Minibinder design against an HU family protein from Xylanibacter rodentium

The target is an HU family DNA-binding protein from Xylanibacter rodentium.

Target sequence: MAIEIRLKKYKNKTKSSYGKWYAQTVTLGTVGTKEIAQHICQNSSFTEGDVLGVLQQLTGEMQRALQSGMAVRMDGIGRFRIVAESVGVRNQSDFNIQKHIKGVRIKFLAEGHRDAITWKVIRPMTVNSNVSKKIWTIPIKN

Starting binder, 66 residues in three helices: SYKQDVNAMKELAKALIEVAEEKGDERMASTARKALSILEAGNPSLEIKRIIAIAFGRPPDAYANQ

Computed backbone of the complex, before any changes:
Amino acid sequence: MAIEIRLKKYKNKTKSSYGKWYAQTVTLGTVGTKEIAQHICQNSSFTEGDVLGVLQQLTGEMQRALQSGMAVRMDGIGRFRIVAESVGVRNQSDFNIQKHIKGVRIKFLAEGHRDAITWKVIRPMTVNSNVSKKIWTIPIKN
Amino acid sequence: SYKQDVNAMKELAKALIEVAEEKGDERMASTARKALSILEAGNPSLEIKRIIAIAFGRPPDAYANQ
């Protein structure tokens, strides 16, 4: 399983980051809690009626969706997604996943809050060329 | 946060109850209701806290004192 990132040029006028390219995670899509529940009911390989087993399936299916580059949406709460963190590079051609990706983490966006990455992806790609055309794939190990 | 992660787990459990009922999977629905009840009570076991912490990218013991 893997997530995808592009590079976005930092345009804030602070000198330390200005003109550098940073990883920006590309959300490939969104899955809801009903879709996750449907996968559990279709793909369950047991069951003993064990509460721990159900919780492990819930978390396992959520993690499989996140690790495939999907946002997981929970209506009334918000969305979770895996995001990559990187150091900045001066030129896109200098970017190397093994060198410049510092880690991944789960980021939460509360319901009603604009998703900064979705917002930037839509707006910069149609109006602004400060995002890279190249996409990198970051493998997520279990 | 712990509260946020628990709330997310509650929503997943609610969705599972709903889908299991639609499919007539009484065993899954009954077990999912028990899981939801434990989460709603607000003091899940240490094992459940570990499952939640791992699911949201935390150290396994991050929620032990919650």

The site spans the target's helices and connecting loop from Thr33 to Gln63, along with strand residues Met74, Ile77, Phe80 and Phe108. Every structure and binding effect described here is predicted by computation, not measured. All swaps are in the binder, and each mutant is made from and compared with the baseline, the best design so far.

Mutant 1. Q4R replaces a helix 1 glutamine that rests against the target's Phe108. The mutant outperforms the starting design in silico and becomes the baseline. Arg4 reaches both Phe80 and Phe108 on the target, although binder Leu12 loses target Met62. Arginine's length and flat, charged tip probably suit these aromatic rings.

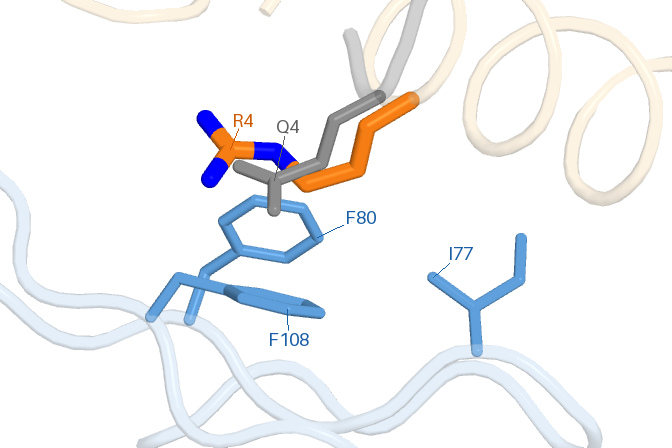
Q4R beside target Ile77, Phe80 and Phe108, with the old side chain in gray, the new one in orange and target residues in blue. Here and below, any dashes link polar atoms that lie close in one sampled model; only those that persist from model to model count as bonds in the text.

Mutant 2. A13G, L16I and E22L all fall in helix 1. On the target, Ala13 grazes Leu58, Leu16 packs against Ala37, Ile40 and Leu58, and Glu22 forms a salt bridge with Lys34. In silico, the mutant underperforms by a wide margin, and no reliable complex emerges. A helix-weakening glycine, a reshaped hydrophobic contact and the lost charge pair could each contribute.

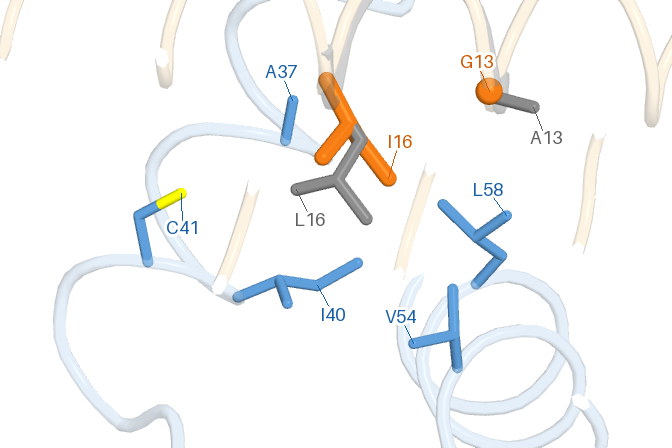
L16I and A13G overlaid on the baseline's pose, near target Ala37, Ile40 and Leu58.

Mutant 3. R4L and A13L in helix 1 come with I54S in helix 3. Arg4 lies on the target's Phe80 and Phe108, while Ala13 and Ile54 only brush its Leu58 and Gln63, respectively. This combination badly underperforms in silico, leaving its placement uncertain. Shortening Arg4 or removing hydrophobic bulk at position 54 may be costly, but the swaps cannot be separated.

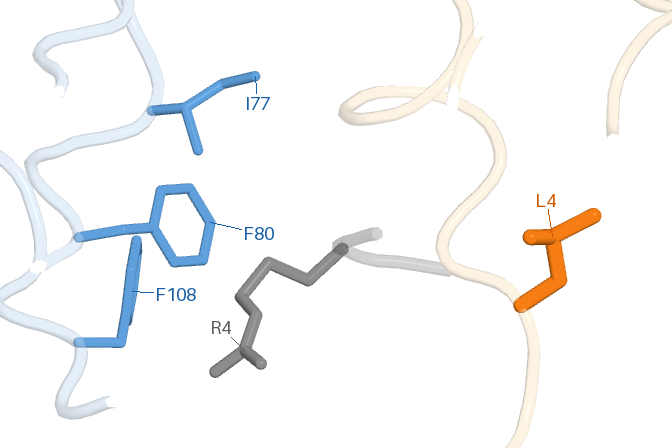
R4L overlaid on the baseline's pose, near target Ile77, Phe80 and Phe108.

Mutant 4. A8S and A13L in helix 1 come with D25M in the following loop. Ala8 touches the target's Met74 and Phe80, Ala13 grazes its Leu58, and Asp25 has no steady partner. The mutant strongly outperforms the baseline in silico and replaces it, carrying all three swaps forward. Ser8 keeps the same neighbors, Leu13 packs against target Leu55 and Leu58, and Met25 reaches target Cys41. Binder Met9 also shifts from target Thr59 to Leu55. Added hydrophobic coverage is the likely benefit, though no single swap can take the credit. Evidently A13L alone does not account for mutant 3.

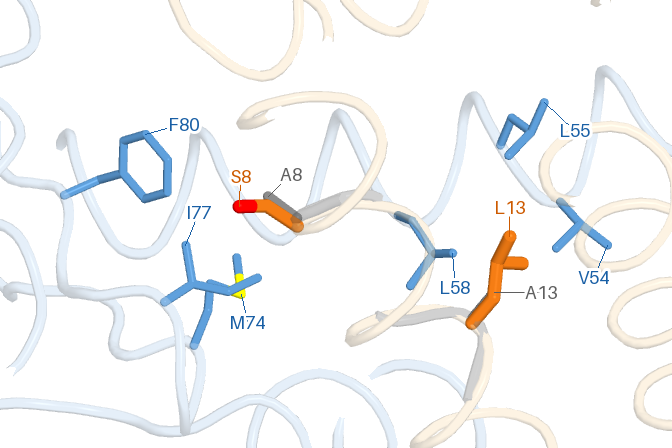
A8S and A13L with target Leu55, Leu58, Met74 and Phe80.

Mutant 5. L12Y, A35W and I48M alter one residue in each helix. On the target, Leu12 sits among Thr33, Ile36, Leu58 and Met74, Ala35 meets Val51 and Leu55, and Ile48 meets Leu52 and Leu55. The result underperforms severely in silico, with no dependable binding pose. Large aromatic rings may crowd spaces fitted to leucine and alanine.

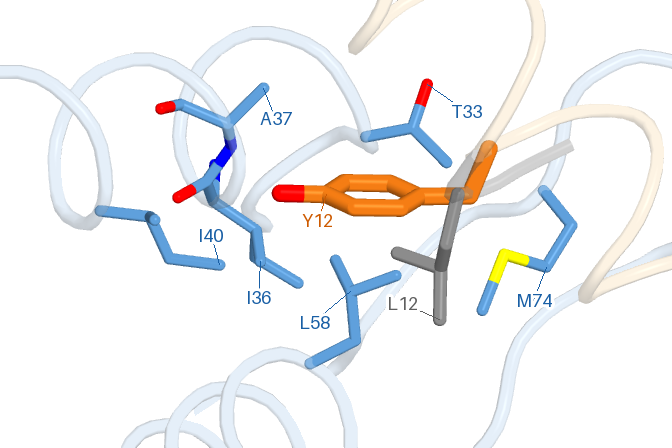
L12Y overlaid on the baseline's pose, among target Thr33, Ile36, Leu58 and Met74.

Mutant 6. A20V in helix 1 joins I51P and A55G in helix 3. Ala20 skims the target's Cys41, and Ile51 lies against its Leu52, Leu55 and Gln56. Ala55 touches target Thr59 and makes a backbone hydrogen bond to target Gln63. In silico, the mutant heavily underperforms and cannot be placed with confidence. Proline and glycine both tend to destabilize helices, so helix 3 may lose its shape.

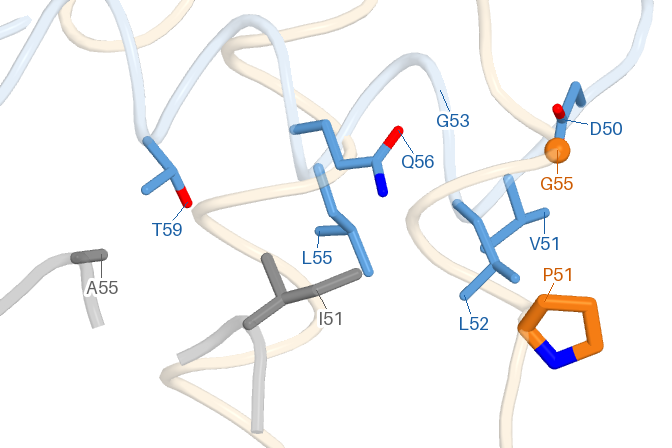
A55G and I51P overlaid on the baseline's pose, near target Leu52, Leu55, Gln56 and Thr59.

Mutant 7. S8L in helix 1 accompanies the loop swaps M25N and P44L. Ser8 contacts the target's Met74 and Phe80, Met25 contacts its Cys41, and Pro44 has no lasting partner. The mutant underperforms by a large margin in silico. Leu8 adds target Ile77, but neither Asn25 nor Leu44 holds a contact. Binder Arg4, Leu12 and Arg27 lose target Phe80, Ile36 and Glu48, respectively. Bulk at position 8 may displace helix 1, though the loop swaps could matter as much.

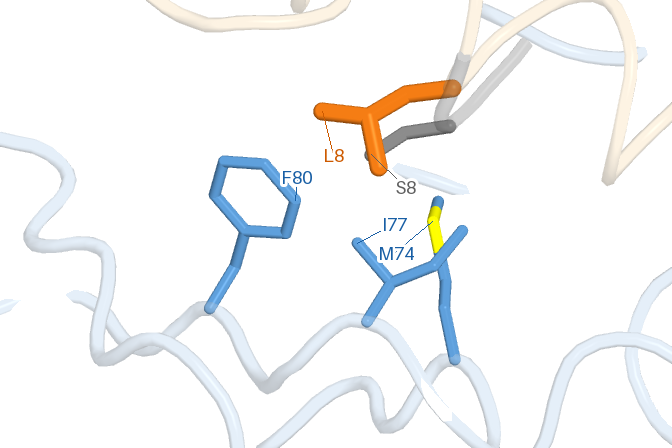
S8L with target Met74, Ile77 and Phe80.

Mutant 8. L13K replaces the helix 1 leucine lying against the target's Leu55 and Leu58. This swap greatly underperforms in silico, and no convincing complex forms. The likely cause is the cost of burying a charge against two leucines.

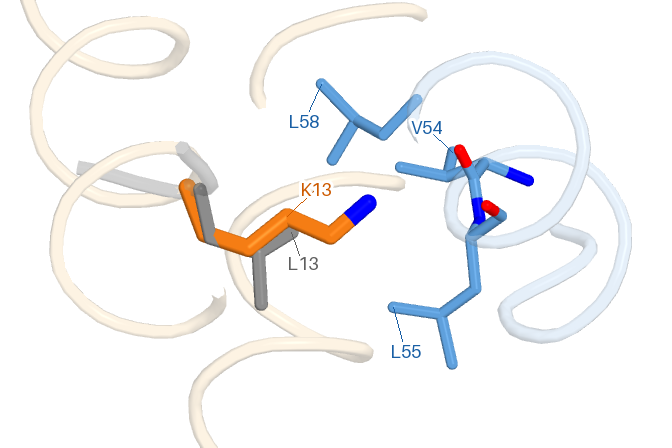
L13K overlaid on the baseline's pose, near target Val54, Leu55 and Leu58.

Mutant 9. L12N changes the helix 1 leucine surrounded by the target's Thr33, Ile36, Leu58 and Met74. In silico, it underperforms drastically, with no trustworthy pose. Asparagine is shorter and polar, so it probably leaves this largely nonpolar pocket underfilled and its own amide short of partners.

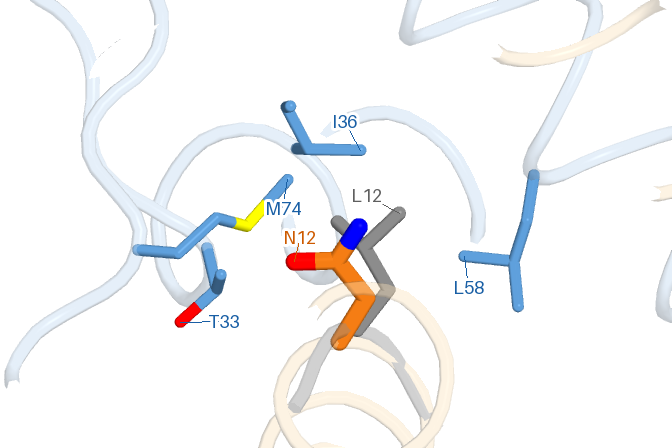
L12N overlaid on the baseline's pose, among target Thr33, Ile36, Leu58 and Met74.

Mutant 10. S8A restores the original alanine in helix 1, where serine touches the target's Met74 and Phe80. The mutant roughly matches the baseline in silico, and Ser8 stays. Alanine makes the same contacts, so the hydroxyl seems dispensable. This points to A13L, D25M or both as the source of mutant 4's gain.

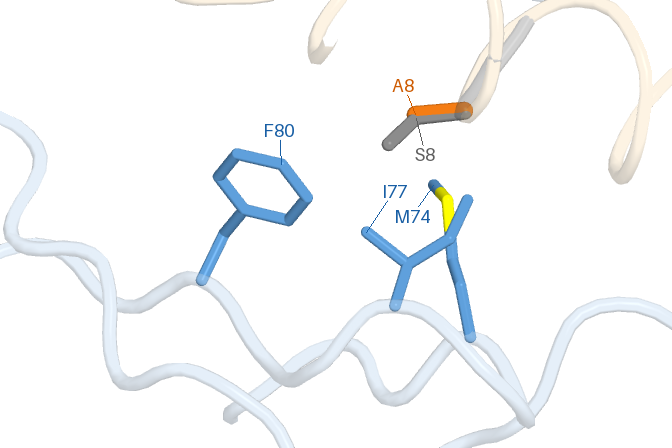
S8A with target Met74, Ile77 and Phe80.

Mutant 11. A15N replaces a helix 1 alanine resting on the target's Thr33. It underperforms the baseline in silico. Asn15 hydrogen-bonds to Thr33 and also touches target Lys34, but binder Glu11 now lies close to target Asp75. Repulsion between those acids, or asparagine's poor fit in helices, may outweigh the new bond.

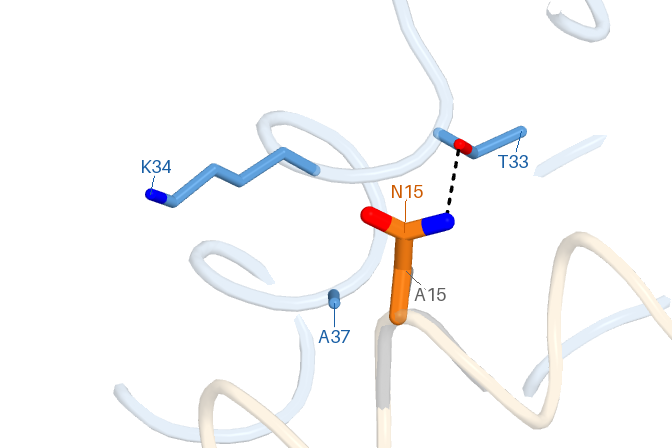
A15N with target Thr33, Lys34 and Ala37.

Mutant 12. N7G and L13Q in helix 1 come with I48V in helix 3. On the target, Asn7 brushes Ile77, Leu13 covers Leu55 and Leu58, and Ile48 meets Leu52 and Leu55. The mutant sharply underperforms in silico, and its position on the target is unresolved. A polar residue at 13 is a plausible cause, as in mutant 8, though glycine may also loosen the helix.

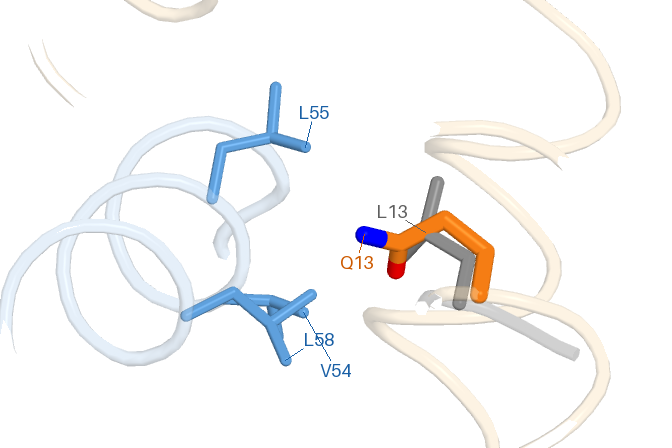
L13Q overlaid on the baseline's pose, near target Val54, Leu55 and Leu58.

Mutant 13. K34F replaces a helix 2 lysine that leans on the target's Val51. In silico, the swap underperforms by a long way. Phe34 still touches Val51, while binder Ala35 loses target Leu55. These small contact changes do not explain so large a drop.

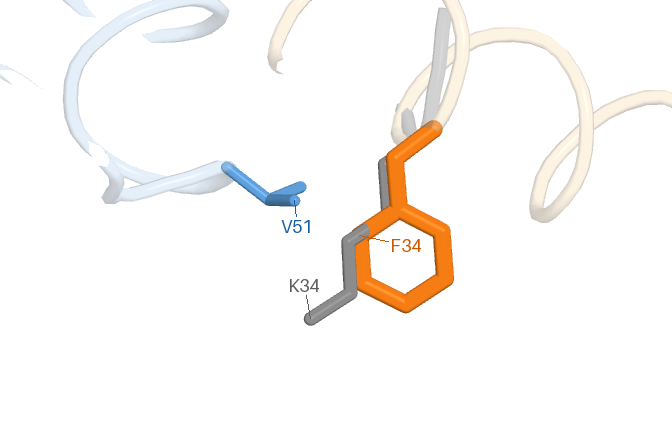
K34F with target Val51.

Mutant 14. I48A trims a helix 3 side chain that packs against the target's Leu52 and Leu55. The mutant is about level with the baseline in silico and is not kept. Ala48 only grazes those leucines, and binder Thr31 and Ala35 lose target Val51 and Leu55, respectively. Bulk at position 48 apparently contributes little.

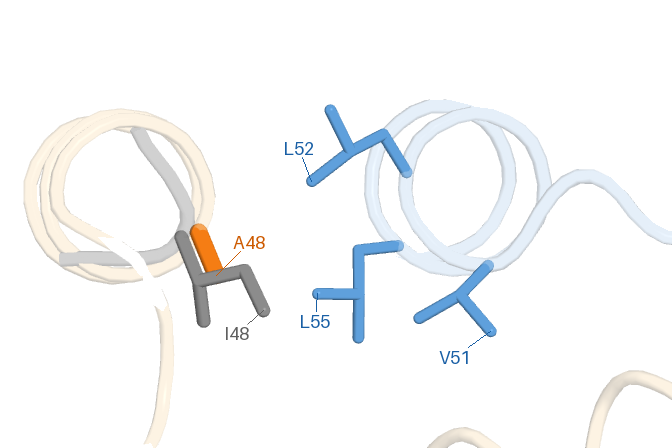
I48A with target Val51, Leu52 and Leu55.

Mutant 15. E11R and K23R in helix 1 join T31Y in helix 2. On the target, Glu11 lightly touches Thr33, Asp75 and Ile77, Lys23 rests on Cys41, and Thr31 nestles among Phe46, Gly49, Asp50, Val51 and Val54. In silico the two designs perform about equally, so the baseline stands. Arg11 and Tyr31 hydrogen-bond to the target backbone at Asp75 and Gly49, respectively, and Arg23 keeps Cys41. Position 31, however, gives up target Phe46, Val51 and Val54. New bonds and lost packing may cancel out.

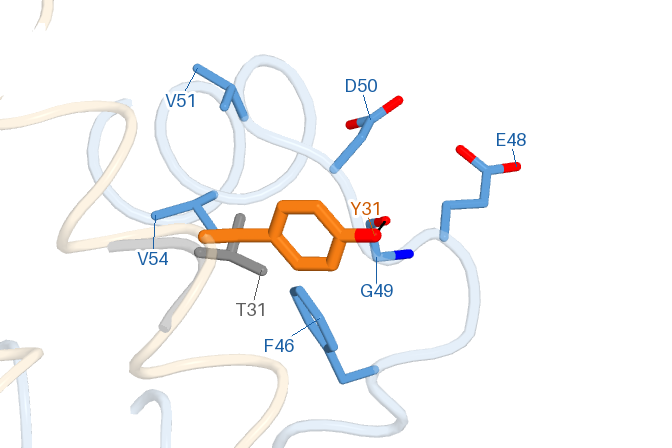
T31Y with target Phe46, Gly49, Asp50, Val51 and Val54.

Mutant 16. N7L, L13A and L16I all lie in helix 1. On the target, Asn7 skims Ile77, Leu13 contacts Leu55 and Leu58, and Leu16 contacts Ala37, Ile40 and Leu58. The mutant greatly underperforms in silico and finds no credible pose. Earlier baselines dock with Ala13, so that reversion is unlikely to be the whole cause. L16I, shared with mutant 2, may fit poorly because isoleucine branches near the backbone, but it is never tested alone.

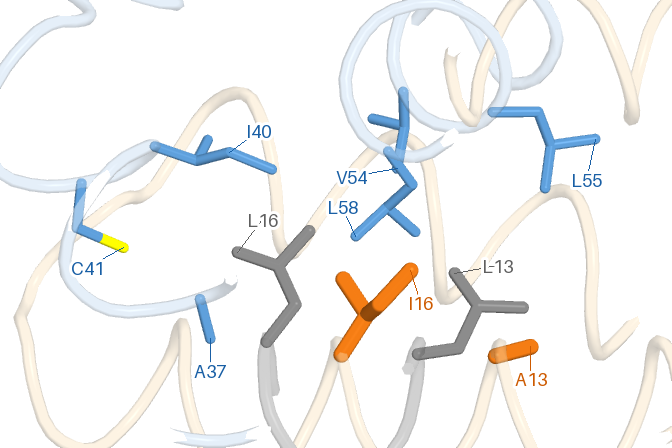
L16I and L13A overlaid on the baseline's pose, near target Ala37, Ile40, Leu55 and Leu58.

Mutant 17. L12N, K34M and F56M span the three helices. On the target, Leu12 fills the pocket of Thr33, Ile36, Leu58 and Met74, Lys34 touches Val51, and Phe56 lies against Met62, Met74 and Phe80. In silico, the mutant underperforms severely, without a reliable pose. L12N does this on its own in mutant 9, so little can be inferred about the methionines.

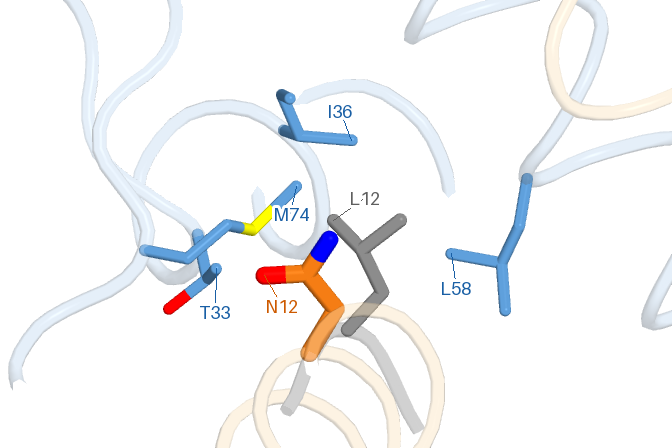
L12N overlaid on the baseline's pose, beside target Thr33, Ile36, Leu58 and Met74.

The best design overall is mutant 4, which carries Q4R, A8S, A13L and D25M. It far outperforms the starting binder in silico, and its interface is predicted with confidence.

Final sequence: SYKRDVNSMKELLKALIEVAEEKGMERMASTARKALSILEAGNPSLEIKRIIAIAFGRPPDAYANQ

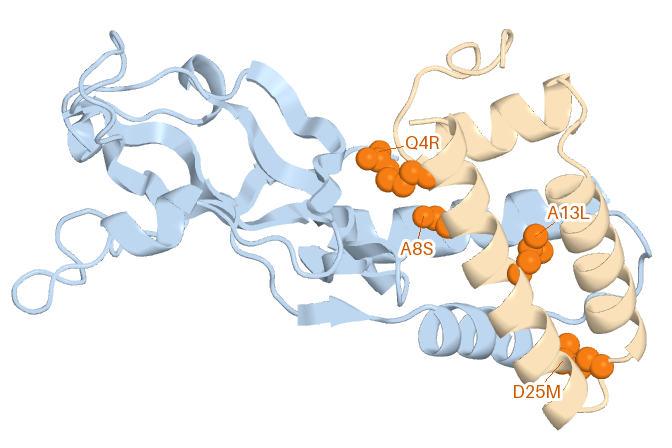
The whole final complex, with the target in pale blue, the binder in pale orange and side chains that differ from the start as orange spheres.

For this target, the predictions favor a hydrophobic binder face centered on helix 1. Binder Leu12 and Leu13, beside the target's Leu58, have the clearest support, since a polar or charged swap at either is enough to lose the modelled pose. Binder Leu16 and Phe56 extend that face and Met25 covers target Cys41, though none is tested alone. The predictions also favor arginine at binder position 4 against target Phe80 and Phe108, a small residue at 8, alanine over asparagine at 15, and lysine over phenylalanine at 34. Position 48 accepts isoleucine or alanine.

The main thing to avoid is polarity in the hydrophobic center. Combined swaps also suggest, less firmly, avoiding large aromatics at binder positions 12 and 35, isoleucine at 16, and glycine or proline within the helices. Neither mutant with new side-chain hydrogen bonds around the rim improves predicted binding, so close nonpolar packing appears to matter more here.